Engineer: The target is an HTH arsR-type domain-containing protein.

Target sequence: MSAIGIPTSEFTRQAGEATRLLKVMANECRLLVLCYLAEAGELSVGELIDRVGLSQSALSQHLAKLREEGIVATRKDAQCVFYRVCDPKAEQVLVLLHQIFCPELGNTSARELESGENA

Starting binder sequence: MSVKELFKELLREKGFSEEQVKALEAPYDAAAEAFPDDPELAFILLFELMLAAGIFKGKEEKMKFFREMMKRIKERRS

Structure prediction before any mutation:
């Protein structure tokens, strides 16, 4: 085993899993939705519409795809449906994207609340 | 050379088989669709997902790979 920690068959399977997740997340609307959910914890459809600026039908199609793929989960409270991110791998990607799109002051250390608590 | 081709080249140098290298084309392209103007980000996204899958033997190998890749990307720009 050189640098590789898993067999080729497992590597190929994991590459397929990565493709599936990336294809679902690789859409401007879905990615924006996921970022808002990760930041807020959970949001209703109405709250997402206000943030993303899509029609309810368009947003519902994206949310259905995310739920179908297991990336988000729902909670019902009275007549409202709330969404939250529930896939740990998607959360890791969203944390990374937040760090990249929110760089501070020419240095990478300003947003180290999660990774640099001791530093 | 594109960031995609640099990534594939480095994988070959690190002992990944041609089958493994080819298997990463689809996930790279999926990441690049989300960020068409930022191929470095496509690499970073794919790298993070493959880390979660445990493709490297340990932390040192993954960090060495990442540092070497970032160095090559930077050298390509200059």
């Amino acid at each position: 085993m050189s640098a590789i920690g898993i067999p080729t068959s497992e590597f190929t399977r994991q590459a397929g899993e990565a493709t599936r997740l990336l294809k679902v997340m690789a859409n401007e609307c879905r990615l924006l939705v996921l970022c808002y959910l990760a930041e807020a914890g959970e949001l209703s459809v109405g709250e997402l519409i206000d943030r993303v600026g899509l029609s309810q039908s368009a947003l519902s199609q994206h949310l259905a795809k995310l739920r179908e793929e297991g990336i988000v989960a729902t909670r019902k409270d009275a007549q409202c449906v709330f969404y939250r991110v529930c896939d740990p791998k998607a959360e890791q990607v969203l944390v990374l994207l937040h760090q990249i799109f929110c760089p501070e002051l020419g240095n990478t250390s300003a947003r180290e609340l999660e990774s640099g608590e001791n530093a | 050379m594109s960031v995609k081709e640099l990534f594939k080249e480095l994988l070959r140098e690190k002992g990944f088989s041609e089958e493994q290298v080819k298997a990463l084309e689809a996930p790279y392209d999926a990441a690049a669709e989300a960020f068409p103007d930022d191929p470095e980000l496509a690499f970073i996204l794919l790298f993070e997902l493959m880390l979660a899958a445990g493709i490297f033997k340990g932390k040192e190998e993954k960090m060495k790979f990442f540092r070497e890749m970032m160095k090559r990307i930077k050298e390509r720009r200059s």

Analyst: The structures, and each verdict on whether an edit strengthens, weakens or maintains binding, are computed rather than measured.

Engineer: What does F56→Q do, in the loop after the binder's helix 3?

Analyst: Its predicted effect is negative. F56 only grazes target A3 and G5, yet with glutamine the binder cannot be placed reliably. Such light contacts hardly explain that, though the ring may support the binder's own loop. The starting sequence remains the working design.

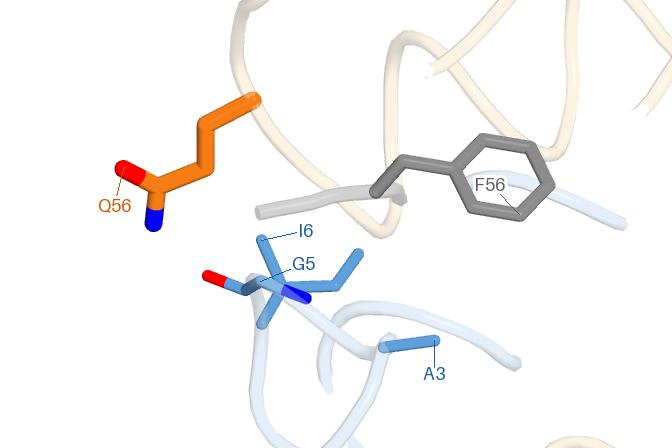
F56→Q laid onto the earlier design's pose, with the old side chain gray, the new one orange and target A3, G5 and I6 blue. Each close-up shows one of several predicted models, with close polar atoms joined by dashes; the text follows the consensus of the predictions, so the two can differ.

Engineer: And A34→G, in helix 2?

Analyst: The modelled interface improves greatly. Alanine rests against target A26, while glycine just brushes it. Binder F35 now reaches target A26 and N27, and binder L45 also meets A26, although binder I44 loses target L96. Removing the methyl probably lets its neighbours settle against this target loop. G34 enters the working design.

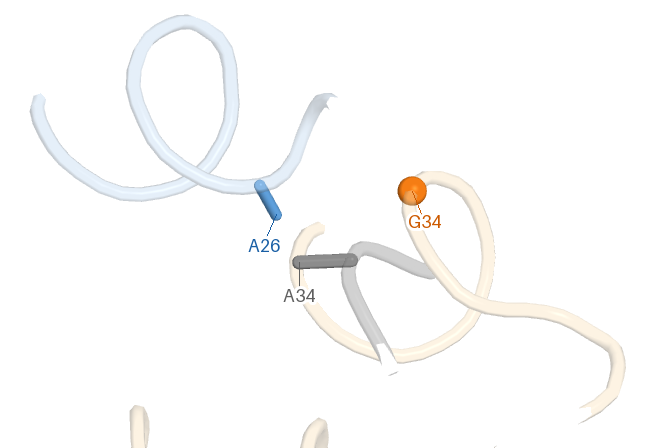
A34→G beside target A26.

Engineer: How does P27→I fare, in the same helix?

Analyst: The predicted effect is strongly negative. Proline sits against target A18 and T19, and the isoleucine variant has no dependable placement. The compact ring may fit this helix face where a branched side chain cannot, or it may shape the binder's helix. P27 stays.

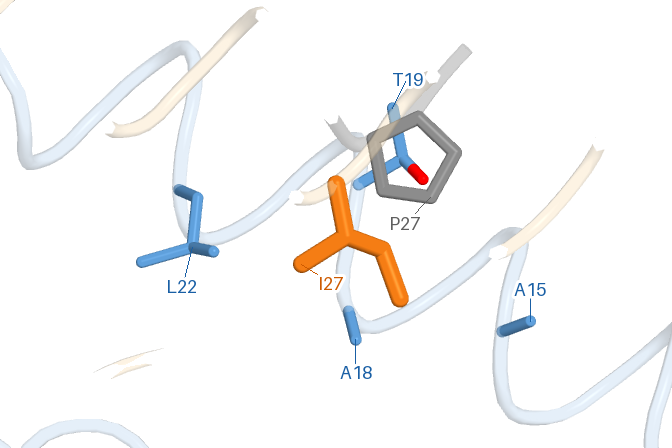
P27→I with target A15, A18, T19 and L22.

Engineer: What about Q20→I, earlier in helix 2?

Analyst: The modelled interface deteriorates sharply. Glutamine hydrogen-bonds to target T8 and lies against F11. Isoleucine touches both, as well as target I4, but its side chain cannot form that bond. Binder F16 also trades target F11 for A3. A new backbone bond from binder G54 to target G5 apparently does not compensate.

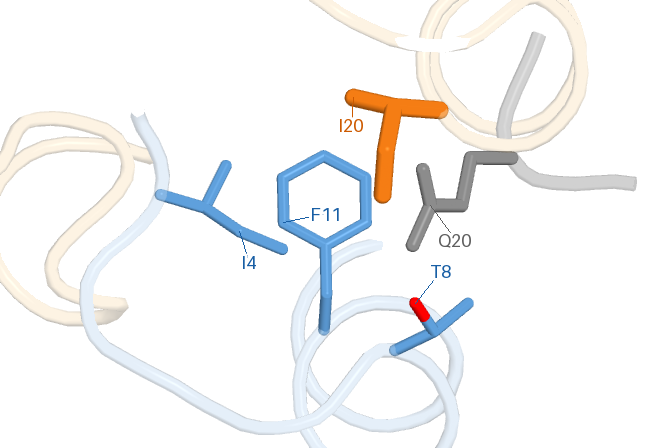
Q20→I among target I4, T8 and F11.

Engineer: What happens with A30→E, also in helix 2?

Analyst: It has a large negative predicted effect. Alanine nestles against target L22 and K23, whereas glutamate only skims T19 and K23, and binder P27 loses target A18. A nearby lysine might seem to invite an acid, but this spot appears to need a small, close-fitting group.

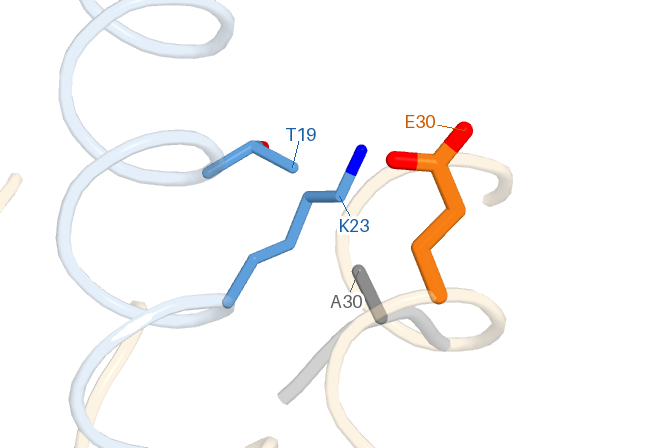
A30→E near target T19 and K23, with the old binder laid onto the new pose.

Engineer: And F16→M, in the loop before helix 2?

Analyst: The modelled interface deteriorates. Both side chains contact target I4 and F11, so the contacts alone give no reason. A rigid aromatic ring may fill that hydrophobic patch better than flexible methionine.

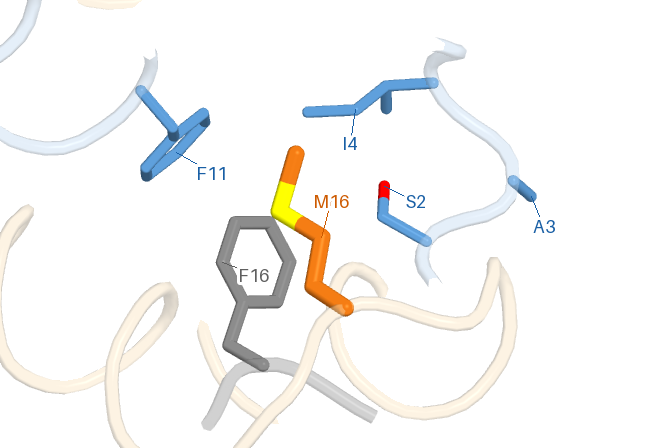
F16→M with target S2, A3, I4 and F11.

Engineer: What does A23→F do in helix 2?

Analyst: The predicted effect is negative. Alanine touches target F11, while phenylalanine meets T12 instead. Binder I55 gains target I6, but the new ring is probably too large for the space beside F11.

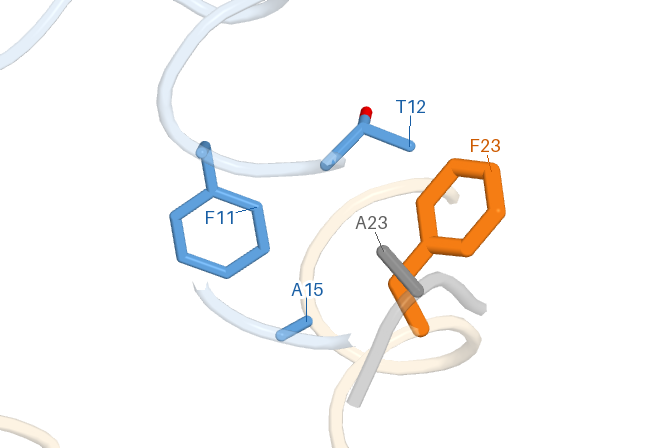
A23→F near target F11, T12 and A15.

Engineer: How about I44→M, in helix 3?

Analyst: The modelled interface is essentially unchanged. Methionine turns glancing contacts with target L97 and I100 into fuller packing, and binder F16 and Q20 gain contact with target A3. The cost of ordering a flexible side chain may offset this. The working design keeps I44.

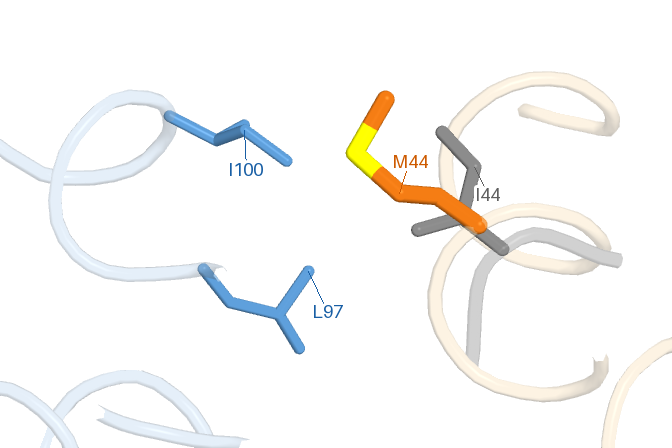
I44→M beside target L97 and I100.

Engineer: And F35→T, in the loop after helix 2?

Analyst: That variant's predicted effect is negative. The ring spans target A26, N27, E28 and L31, while threonine scarcely reaches A26. Binder P27, L49 and F66 pick up contacts elsewhere, but these seem not to replace the broad aromatic cover.

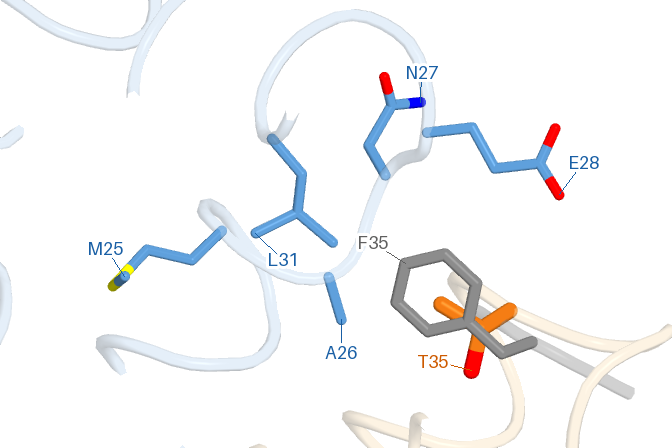
F35→T with target M25, A26, N27, E28 and L31.

Engineer: What comes of E48→L, in helix 3?

Analyst: The predicted effect is about neutral. Glutamate lies against target V93 and L96, and leucine adds L97 and I100. A nonpolar side chain should suit this hydrophobic face, so the wider contact does not explain the tie. Its bulk may cancel the benefit. The edit is not carried forward.

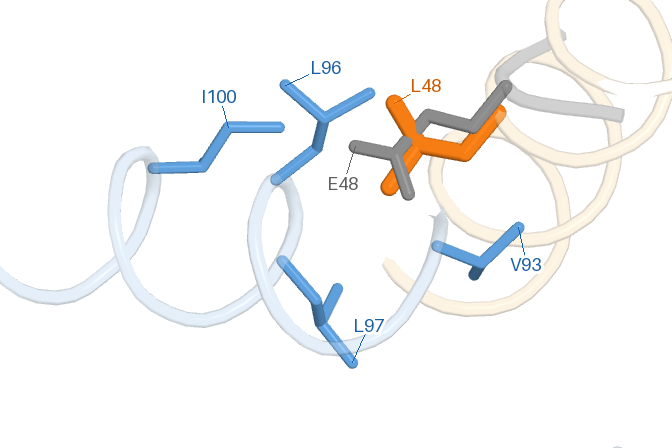
E48→L facing target V93, L96, L97 and I100.

Engineer: What about K74→L, in helix 4?

Analyst: The modelled interface deteriorates. Neither residue makes consistent contact with the target, although binder L45 loses target A26. The cause is unclear and may be indirect, through the arrangement of the binder's helices.

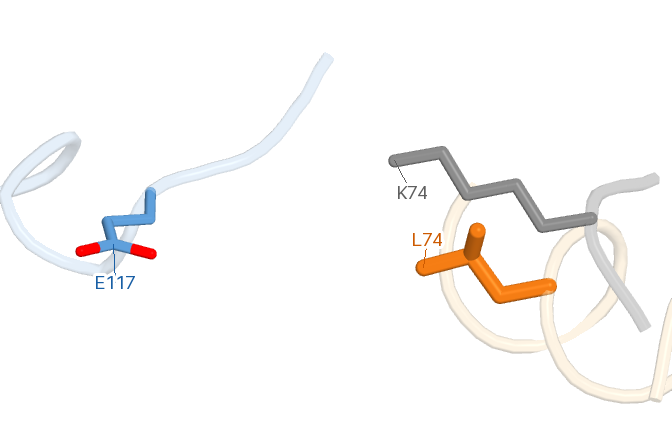
K74→L shown with target E117.

Engineer: How does L49→Y fare, in helix 3?

Analyst: Its predicted effect is positive. Leucine contacts target A18, L21, L22 and V93. Tyrosine keeps A18 and L21, extends to Q14, E17 and K89, and hydrogen-bonds to Q14. A ring with a polar tip plausibly suits this border between hydrophobic and polar surface. Binder I55, K57 and F66 also gain contacts, while binder A23 loses target F11. Y49 joins G34 in the working design.

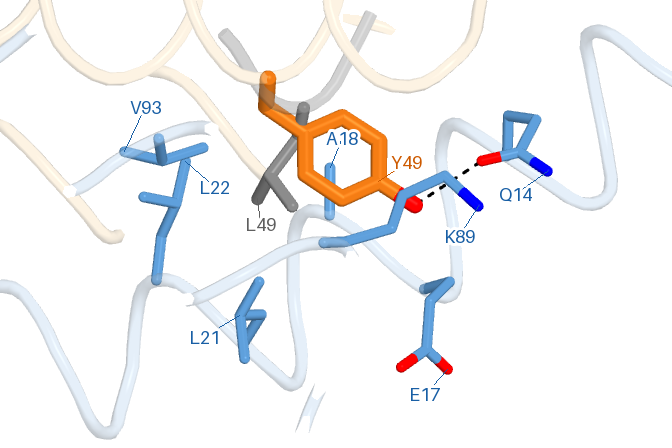
L49→Y among target Q14, E17, A18, L21, L22, K89 and V93.

Engineer: And L24→W, in helix 2?

Analyst: Here the modelled interface deteriorates. Leucine rests on target F11. Tryptophan keeps that contact, bonds to the F11 backbone and spreads over target Q14, A15 and A18. Despite further gains nearby, binder P27, I44 and L46 lose target T19, I100 and L22, respectively. The big ring may lever other parts of the interface apart.

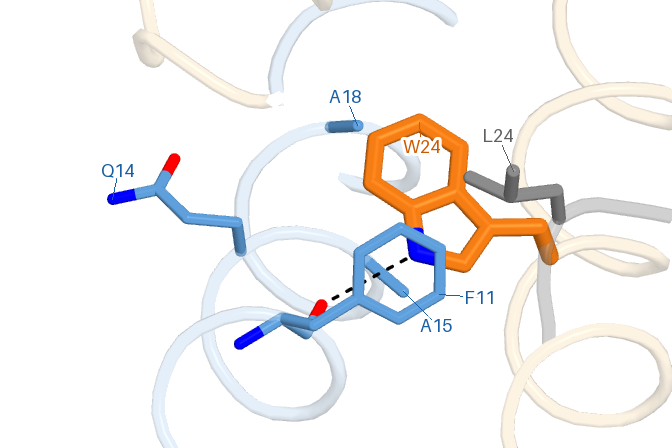
L24→W with target F11, Q14, A15 and A18.

Engineer: What does K14→L do in helix 1?

Analyst: It has a negative predicted effect. Both residues make the same backbone hydrogen bond with target A3. Binder I44 loses target I100, but nothing in the local contacts accounts for the result.

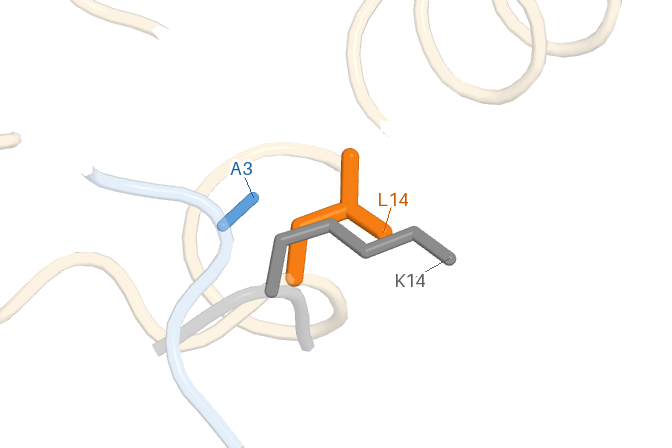
K14→L beside target A3.

Engineer: How about L45→I, in helix 3?

Analyst: The modelled interface deteriorates. Leucine bridges target A26 and L97, while isoleucine keeps L97 and exchanges A26 for L22. The two are similarly hydrophobic, so shape is the likely cause: branching nearer the backbone may shorten the reach toward the target loop.

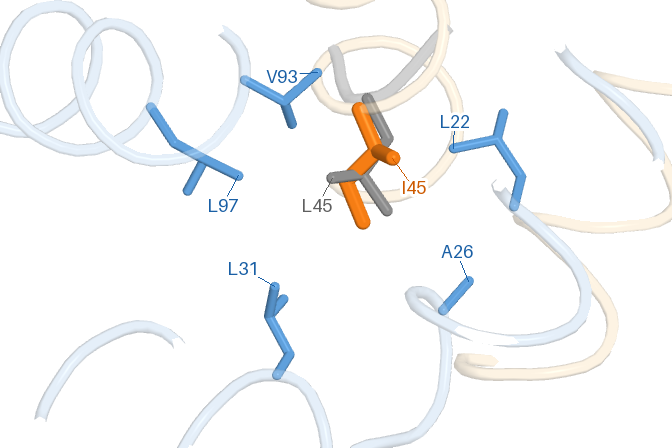
L45→I among target L22, A26, L31, V93 and L97.

Engineer: Back in helix 2, what about L24→R?

Analyst: The predicted effect is strongly negative. Where leucine lies against target F11, arginine leaves the binder without a trustworthy pose. A charge is probably costly to bury there. Together with the tryptophan variant, this suggests a site for a medium-sized nonpolar residue.

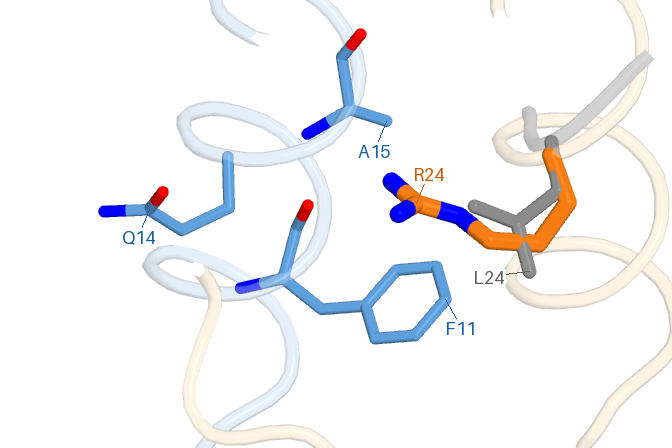
L24→R laid onto the earlier design's pose, with target F11, Q14 and A15.

Engineer: And E48→A, in helix 3?

Analyst: The modelled interface improves. In the working design, glutamate contacts target V93, L96 and L97, whereas alanine touches only L97. However, binder I44, L45 and F47 gain target F101, L22 and I100, respectively, while binder F66 loses target L113. Leucine also removes the charge, without benefit, so small size probably matters by letting the helix seat closely. That comparison is imperfect because the leucine variant lacks Y49. A48 is carried forward.

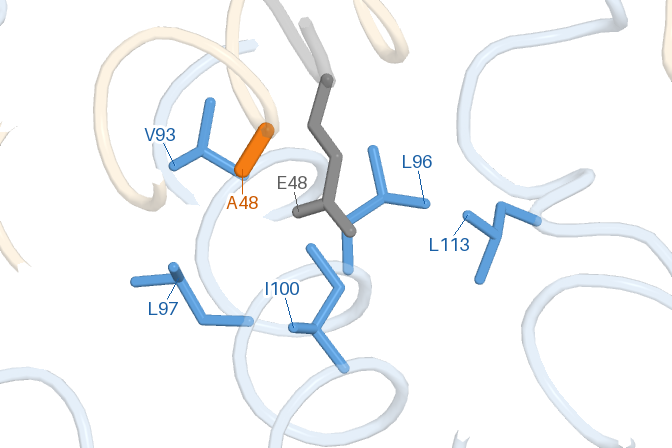
E48→A with target V93, L96, L97, I100 and L113.

Engineer: What does K59→P do, early in helix 4?

Analyst: The modelled interface holds about level. Neither residue keeps a lasting contact with the target, and proline is often tolerated in a helix's first turn. K59 stays.

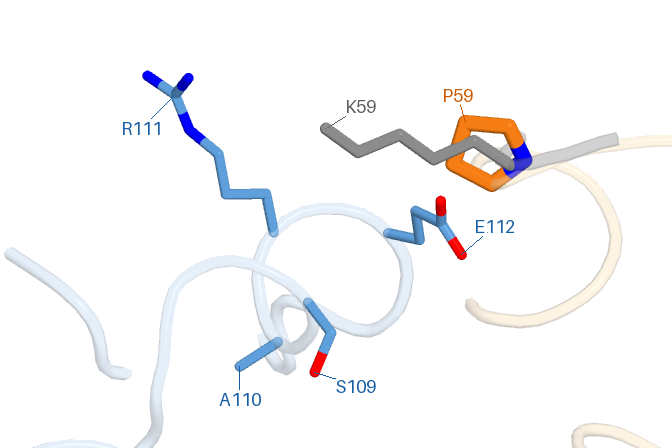
K59→P shown with target S109, A110, R111 and E112.

Engineer: Which design comes out best overall?

Analyst: The one carrying A34→G/E48→A/L49→Y. Its modelled interface improves greatly on the starting one and is predicted with confidence.

Final binder sequence: MSVKELFKELLREKGFSEEQVKALEAPYDAAAEGFPDDPELAFILLFAYMLAAGIFKGKEEKMKFFREMMKRIKERRS

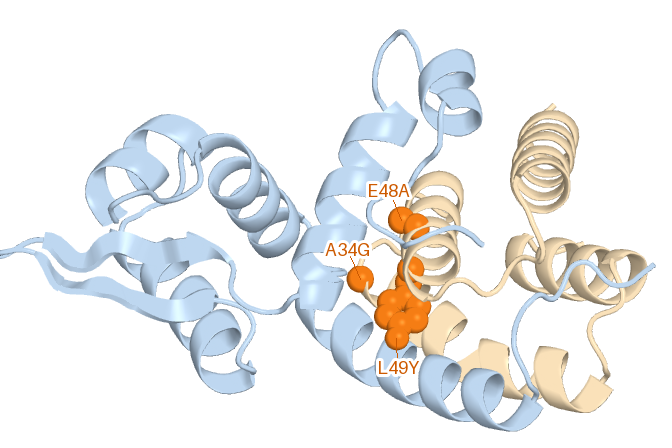
The whole final complex, with the target pale blue, the binder pale orange and the side chains that differ from the start as orange spheres.

Engineer: So what does this target want from a binder?

Analyst: The predictions favor a closely fitting, mostly nonpolar surface with a few well-placed hydrogen bonds. Around target I4 and F11, they favor an aromatic ring at binder position 16, glutamine at 20, a small residue at 23 and a medium-sized hydrophobic one at 24. Binder K14, I55 and K57 hold the target's N-terminal stretch through backbone bonds.

Along target A18 to A26, they favor compact binder residues: proline at 27, alanine at 30 and glycine at 34. Glycine appears to let binder F35 and L45 meet the target loop, where the aromatic ring and leucine's shape are preferred. Binder Y49 supplies both packing and hydrogen bonding toward target Q14. Against the hydrophobic helix bearing target L96, L97, I100 and F101, alanine is favored at binder position 48, with binder L41, I44, L45, F47 and L51 packing around it.

The predictions disfavor bulk at binder positions 23, 24 and 27, long charged side chains at 24 and 30, and replacing the rings at 16, 35 and 56. They also disfavor swapping binder K14, Q20 or K74 for branched hydrophobic residues. Extra contacts at one position are a poor guide on their own, since a smaller side chain can give a better predicted fit across the whole interface.